Side-chain swaps in a minibinder for a bacterial target

The target is a bacterial protein annotated as "Signal peptide prediction", possibly a single domain of it.

Target sequence: MSKLIPLSRRILAYIWASPYTLLGVTIGLLLGGQFRWFEGVIEIHSRRIANLLEGLWVPAMALTLGHVVFGHDGDALEMTRVHERVHVRQYERWGPAFVPAYLIYWWLLQRRGQDGYRENPFEIEAYEADTPQWH

Starting binder: DEEEEDIEAFIRYARRELGPEYPFSDDFYRRFFRENPRRGRIFLYFYRRFRERGLLESPGPQLLFILRRELRELQ

Predicted complex (target, then binder):
């Protein structure tokens, strides 16, 4: 028997992250995105979304907002799925506080002379998801 | 040609950043690009963008962590 997350916990997770998820859906609609529901997450891509991601100061293959993941295209979404799912779970844990927490870690790391992105605990967790030795 | 030169440059960058953890041969990297042309082009596209914007030191290595997962699945 697989361990399934109770429906009530899933609903609470969606509510807790909902400000970011609603923002993501709104942006996806405004940019003419193609929406796909996959494993509890809304994956969205379009040419306009690709242009947005390339126009960021740091170009990105994919970007997570709550339960929404934007991708450069379908291949980029597939390639980054494991990584971005960790960010989805981070949004579920931290809710509205996730982005402020991420930015506070980024700022603290920069003040210590470290890379705010590369050394960020949230990014480290996401990249270590490709290795099963984390606990 | 220009694409081939970019592939070789990307491999050198990847080996430098991933070296002790993922000591794959040049032939292994070349096989990835040969067998996965669509995904390979995505990596090269973002590699060029990071190179153009001076981002290879940060956050460029994060691109390589995604590549690391792809390469492990080939083993």
């Amino acid at each position: 028997m697989s361990k399934l997350i109770p429906l009530s916990r899933r609903i609470l997770a969606y509510i807790w992250a909902s400000p970011y998820t609603l923002l993501g859906v709104t942006i996806g609609l405004l940019l003419g995105g193609q929406f796909r529901w996959f494993e509890g997450v809304i994956e969205i891509h379009s040419r306009r979304i690709a242009n947005l991601l390339e126009g960021l100061w740091v170009p990105a293959m994919a970007l997570t907002l709550g339960h929404v993941v934007f991708g450069h295209d379908g291949d980029a979404l597939e390639m980054t799925r494991v990584h971005e799912r960790v960010h989805v779970r981070q949004y579920e844990r931290w809710g509205p506080a996730f982005v402020p927490a991420y930015l506070i870690y980024w700022w603290l790391l920069q003040r210590r002379g470290q890379d705010g992105y590369r050394e960020n605990p949230f990014e480290i967790e996401a990249y270590e998801a490709d290795t099963p030795q984390w606990h | 040609d220009e694409e081939e030169e970019d592939i070789e440059a990307f491999i050198r960058y990847a080996r430098r950043e991933l070296g002790p953890e993922y000591p794959f041969s040049d032939d292994f990297y070349r096989r990835f690009f040969r067998e996965n042309p669509r995904r390979g082009r995505i990596f090269l596209y973002f590699y060029r963008r990071f190179r153009e914007r001076g981002l290879l030191e940060s956050p460029g290595p994060q691109l390589l962590f995604i590549l690391r997962r792809e390469l492990r699945e080939l083993q």

All structures and binding effects here come from computation, not measurement.

1. How does binding shift, if at all, with R39Q? It is predicted to shift downward, so the start remains the working design. In the binder's helix 3, R39 forms a salt bridge with target E78 and rests against target M79. The mutant cannot be placed reliably on the target. Glutamine is shorter and uncharged, so losing the ion pair is a likely cause.

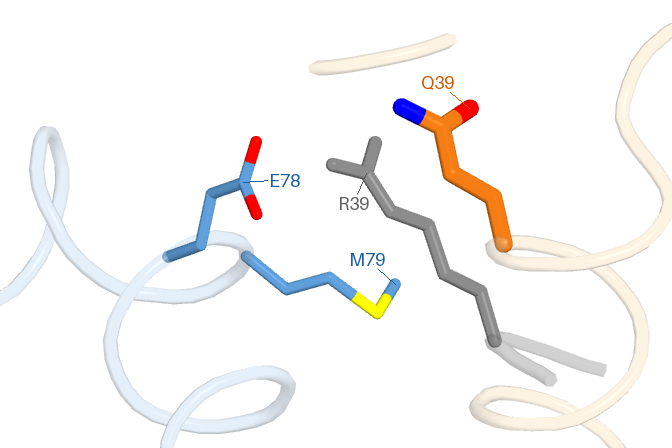
R39Q beside target E78 and M79, with the old side chain gray, the new one orange and target residues blue. These views use one predicted model apiece and draw its polar contacts as dashes; the text counts only contacts that most of the models share.

2. Will F65Y let the binder engage the target more strongly? No, about as strongly in the model, and the swap is dropped. Either ring, projecting from helix 4, lies against target Y127. The added hydroxyl finds no hydrogen-bond partner on the target, which may be why little changes.

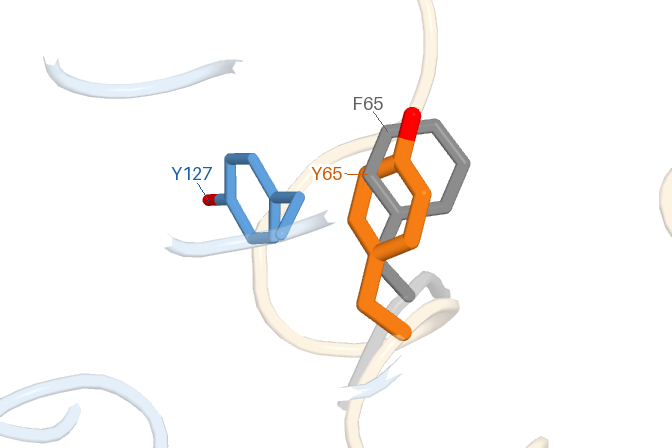
F65Y beside target Y127.

3. Do Y45R and R68Y together make the binder bind better? Yes, predicted binding goes up, and both enter the working design. In helix 3, R45 replaces tyrosine's hydrogen bond to target E54 with a salt bridge. In helix 4, R68 only grazes target Y127, whereas Y68 hydrogen-bonds to target Q133 and leans on W134. Binder L18 and F65 also gain contact with that tryptophan. Either swap could be responsible.

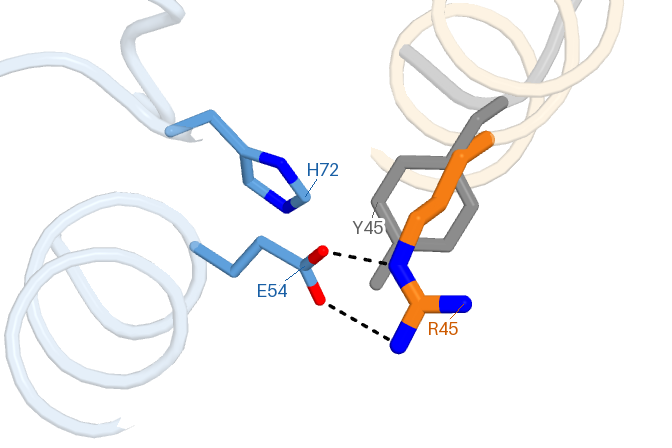
Y45R with target E54 and H72.

4. Does binding get worse or better with E21R? Better, the model predicts, and the swap is kept. This binder loop position only brushes target W134, before and after, so the contacts do not explain the gain. Reversing the charge might suit the target's many acidic residues at longer range.

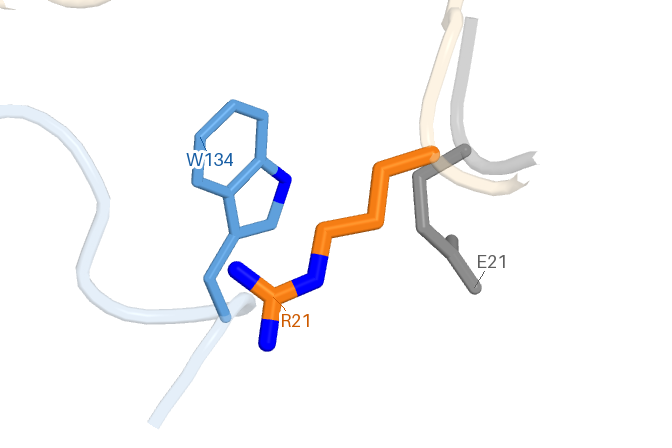
E21R near target W134.

5. Which way does P61F move binding? Upward, by prediction, so F61 joins the working design. P61, early in helix 4, has no lasting hold on the target at this stage. Phenylalanine lies against target R118, whose long, flat-tipped side chain can suit an aromatic ring. The binder also resettles: its R45 pairs with target D73 and D75, while its R38 and R39 let go of D75. The benefit may therefore extend beyond the ring's own contact.

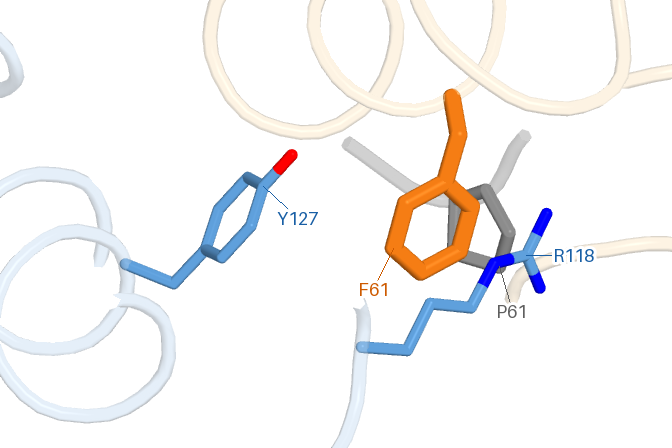
P61F with target R118 and Y127.

6. Will R53V, L63A and R72K tighten the binder's hold? No, the predicted hold is far weaker, and all three are discarded. Beforehand, R53 in helix 3 makes a salt bridge with target E54, while L63 and R72 in helix 4 touch target M61 and Q133, respectively. The mutant has no dependable bound arrangement. Losing a charge pair and trimming a hydrophobic contact could both hurt, but their effects cannot be separated here.

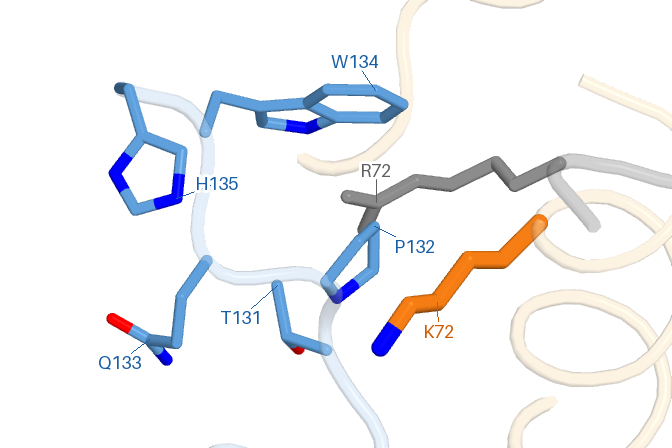
R72K with target T131, P132, Q133, W134 and H135.

7. Does pairing F43A with R72M improve binding? No, the mutant is predicted to bind far worse and is set aside. F43 in helix 3 rests on target M79, a contact that alanine fails to maintain. R72 touches target Q133, whereas M72 only skims W134. The binder shifts, losing its R39 bridge to target E78 and its F46 contact with M79, though its R38 picks up E78. Poorer cover of that hydrophobic methionine is a plausible, unisolated cause.

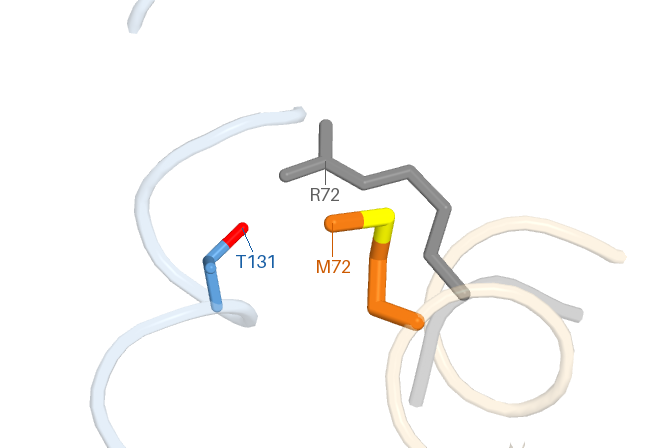
R72M near target T131, with the old binder laid onto the new pose.

8. Is binding worse or better with Y68A and R72Y? Most likely better, according to the model, and both are carried forward. Alanine gives up most of Y68's contact with target T131, while Y72 settles against target P132 instead of Q133. Binder R21 now hydrogen-bonds to the backbone of target W134 and H135. Aromatic rings often sit well on proline, but neither swap can claim the gain alone.

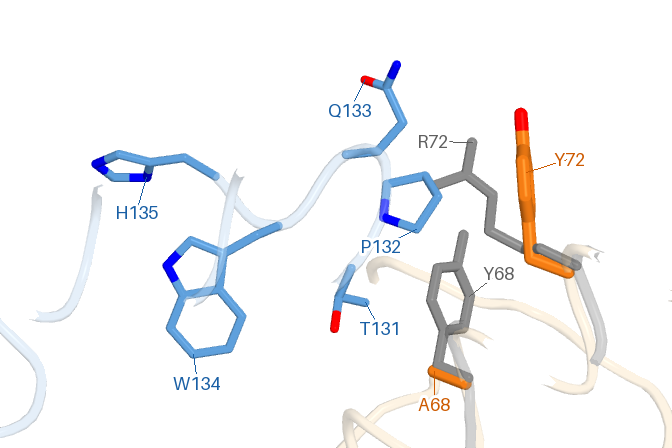
R72Y and Y68A with target T131, P132, Q133, W134 and H135.

9. How does binding shift with R53K, S58T and F65A? It is not predicted to shift appreciably, so the working design stands. K53 preserves the salt bridge to target E54. In the loop before helix 4, T58 trades serine's hydrogen bond to the target P59 backbone for contact with target V58 and Y117. A65 still touches target Y127 but loses T131 and W134. Elsewhere, binder E17 gains a bridge to target R118. Gains and losses may cancel.

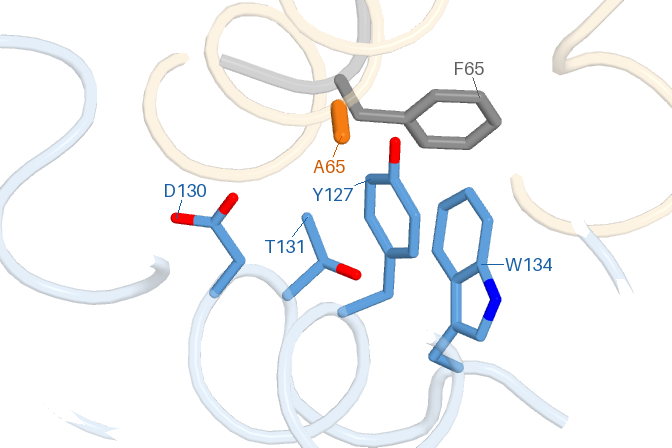
F65A with target Y127, D130, T131 and W134.

10. Will Q62F let the binder grip more strongly? No, less strongly in the prediction, and glutamine stays. Q62 in helix 4 lies against target Y127, and the larger ring adds target T80 and H83. Meanwhile, binder R21 loses its hydrogen bonds to the target's tail. That loss, or a poor fit of the ring among polar neighbours, may outweigh the added contact.

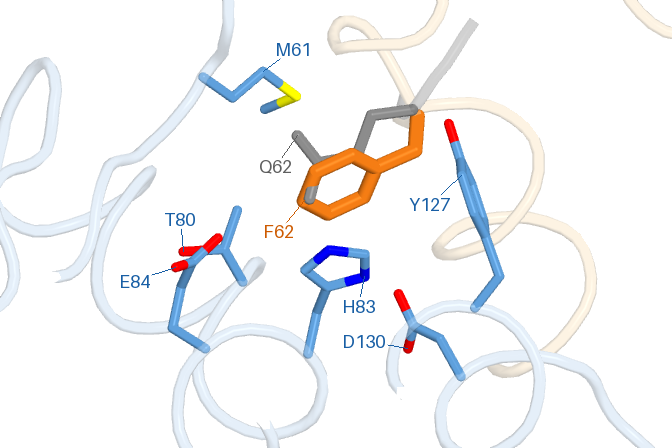
Q62F with target M61, T80, H83, E84, Y127 and D130.

11. Does R53E make the binder bind better? No, predicted binding is far worse, and arginine is retained. R53 pairs with target E54, and with glutamate there the model finds no convincing complex. Two negative charges would face each other, so attraction probably gives way to repulsion.

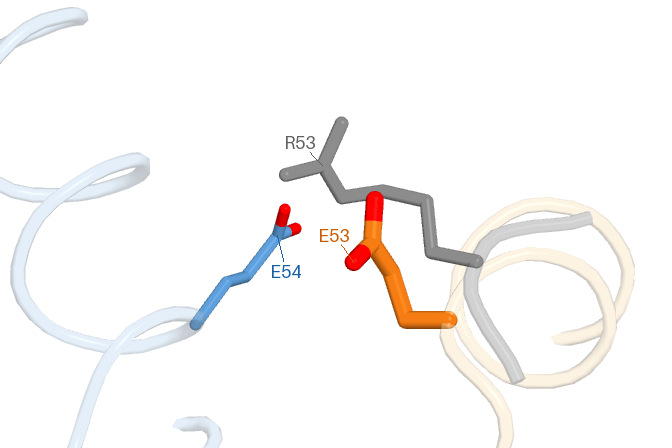
R53E near target E54, with the mutant laid onto the earlier design's pose.

12. Does binding get worse or better with Y29M, R45V and A68Q? Better is the prediction, and this becomes the working design. Position 29, in helix 2, makes no persistent target contact either way. V45 gives up arginine's bridges to target D73 and D75 and rests against E54. Q68 grazes target W134 where alanine grazed T131. The binder repositions, and its R38 and R39 regain their bridges to D75. That exchange may help, though no single swap is isolated.

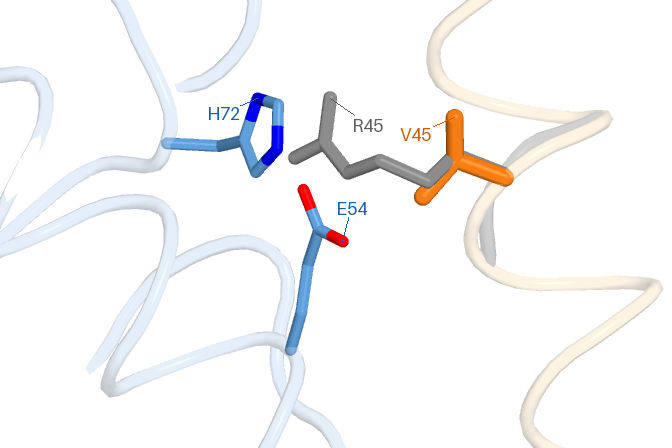
R45V with target E54 and H72, the old binder laid onto the new pose.

13. What happens to binding with R53E, S58L and E70D? It shifts sharply downward in the model, and none is kept. In the working design, R53 hydrogen-bonds to the backbone of target E54 and L56 and lies along W57 and P59. Binder S58 hydrogen-bonds to target D115, and E70 in helix 4 touches target M79. The mutant's placement is uncertain. R53E was already very damaging alone, so little can be concluded about its companions.

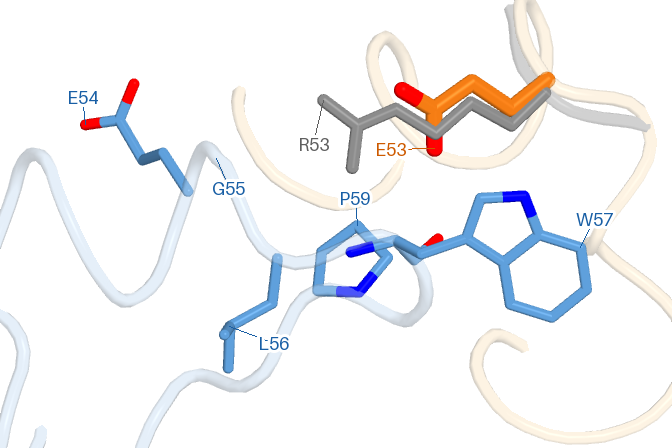
R53E with target E54, G55, L56, W57 and P59, the mutant laid onto the earlier design's pose.

14. Will R53I let the binder engage more strongly? No, far less strongly by prediction, so R53 stays. No trustworthy complex emerges. Isoleucine is hydrophobic but short, and its side chain cannot donate arginine's hydrogen bonds to the backbone of target E54 and L56. With the lysine and glutamate results, this suggests that the site needs a long, positive donor.

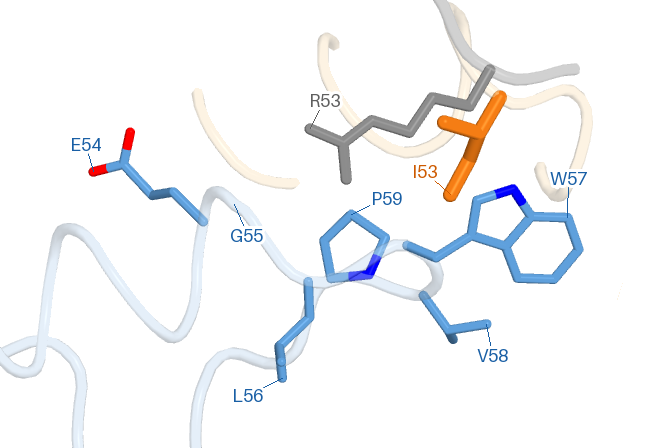
R53I with target E54, G55, L56, W57, V58 and P59, the mutant laid onto the earlier design's pose.

15. Does S58E improve binding? No, the computed binding is far worse, and serine remains. Its hydrogen bond to target D115 is replaced by a negative charge close to that aspartate. Nearby, binder L55 loses target V58, and binder E57 loses its backbone hydrogen bond to target R118. Repulsion probably unsettles the loop, since uncharged threonine was tolerated alongside other swaps.

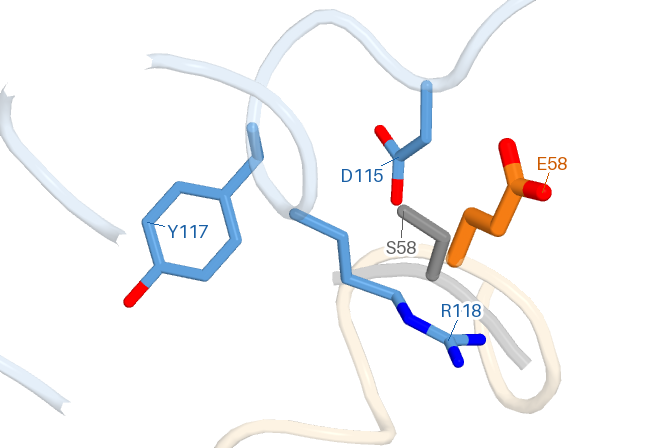
S58E with target D115, Y117 and R118.

16. Is binding worse or better with I42F? Most likely far worse, the model says, and the swap is dropped. I42 in helix 3 nestles among target M61, D75, A76 and M79. Phenylalanine keeps all but D75, yet the binder moves and its R39 loses both bridges, to target D75 and E78. The ring seems too bulky to let the helix sit as before.

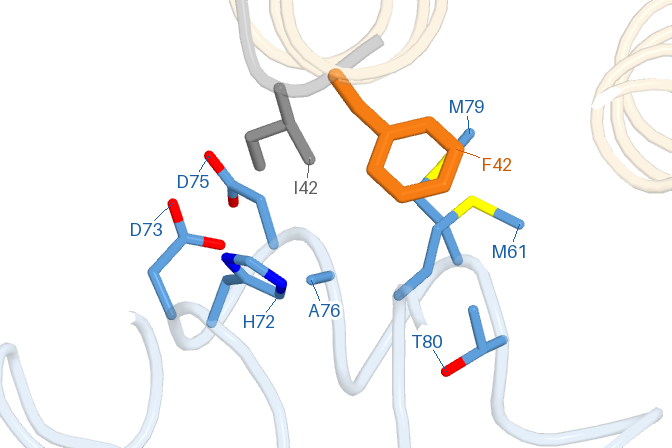
I42F with target M61, H72, D73, D75, A76, M79 and T80.

The best design overall is mutant 12, which carries E21R, Y29M, Y45V, P61F, R68Q and R72Y relative to the start. It is predicted to bind far better than the start, with a confidently modelled interface.

Final binder: DEEEEDIEAFIRYARRELGPRYPFSDDFMRRFFRENPRRGRIFLVFYRRFRERGLLESPGFQLLFILQRELYELQ

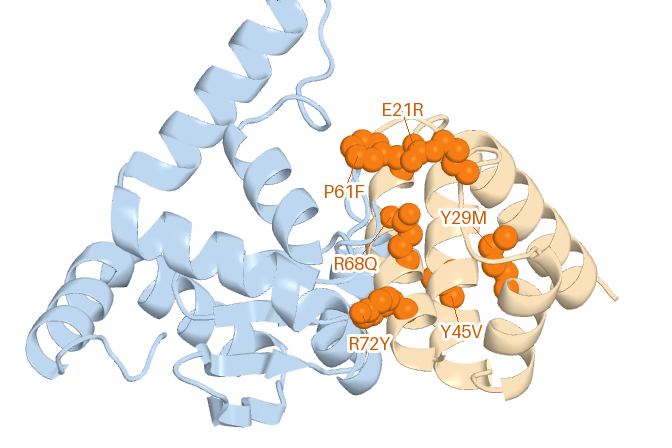
The whole final complex, with the target pale blue, the binder pale orange and side chains that differ from the start as orange spheres.

The predictions favor a hydrophobic centre flanked by positive side chains. Binder I42, F43 and I66 cover target M61 and M79, while binder F46 and F50 meet target P59. Around them, binder R38 and R39 pair with target D75, R39 also with E78, R49 with E54, and R69 with D130. Position 53 favors a long, positive hydrogen-bond donor facing the target's E54 to P59 stretch. Position 58 suits a small hydroxyl side chain beside target D115, and position 61 an aromatic ring against target R118 and Y127. Arginine is favored over glutamate at 21, while 45, 65 and 68 appear more permissive.

The predictions argue against glutamate at 53 or 58, a short hydrophobic side chain at 53, loss of the charge at 39, and phenylalanine at 42 or 62. Trimming F43 or L63 is also suspect, although each was tried only alongside other swaps.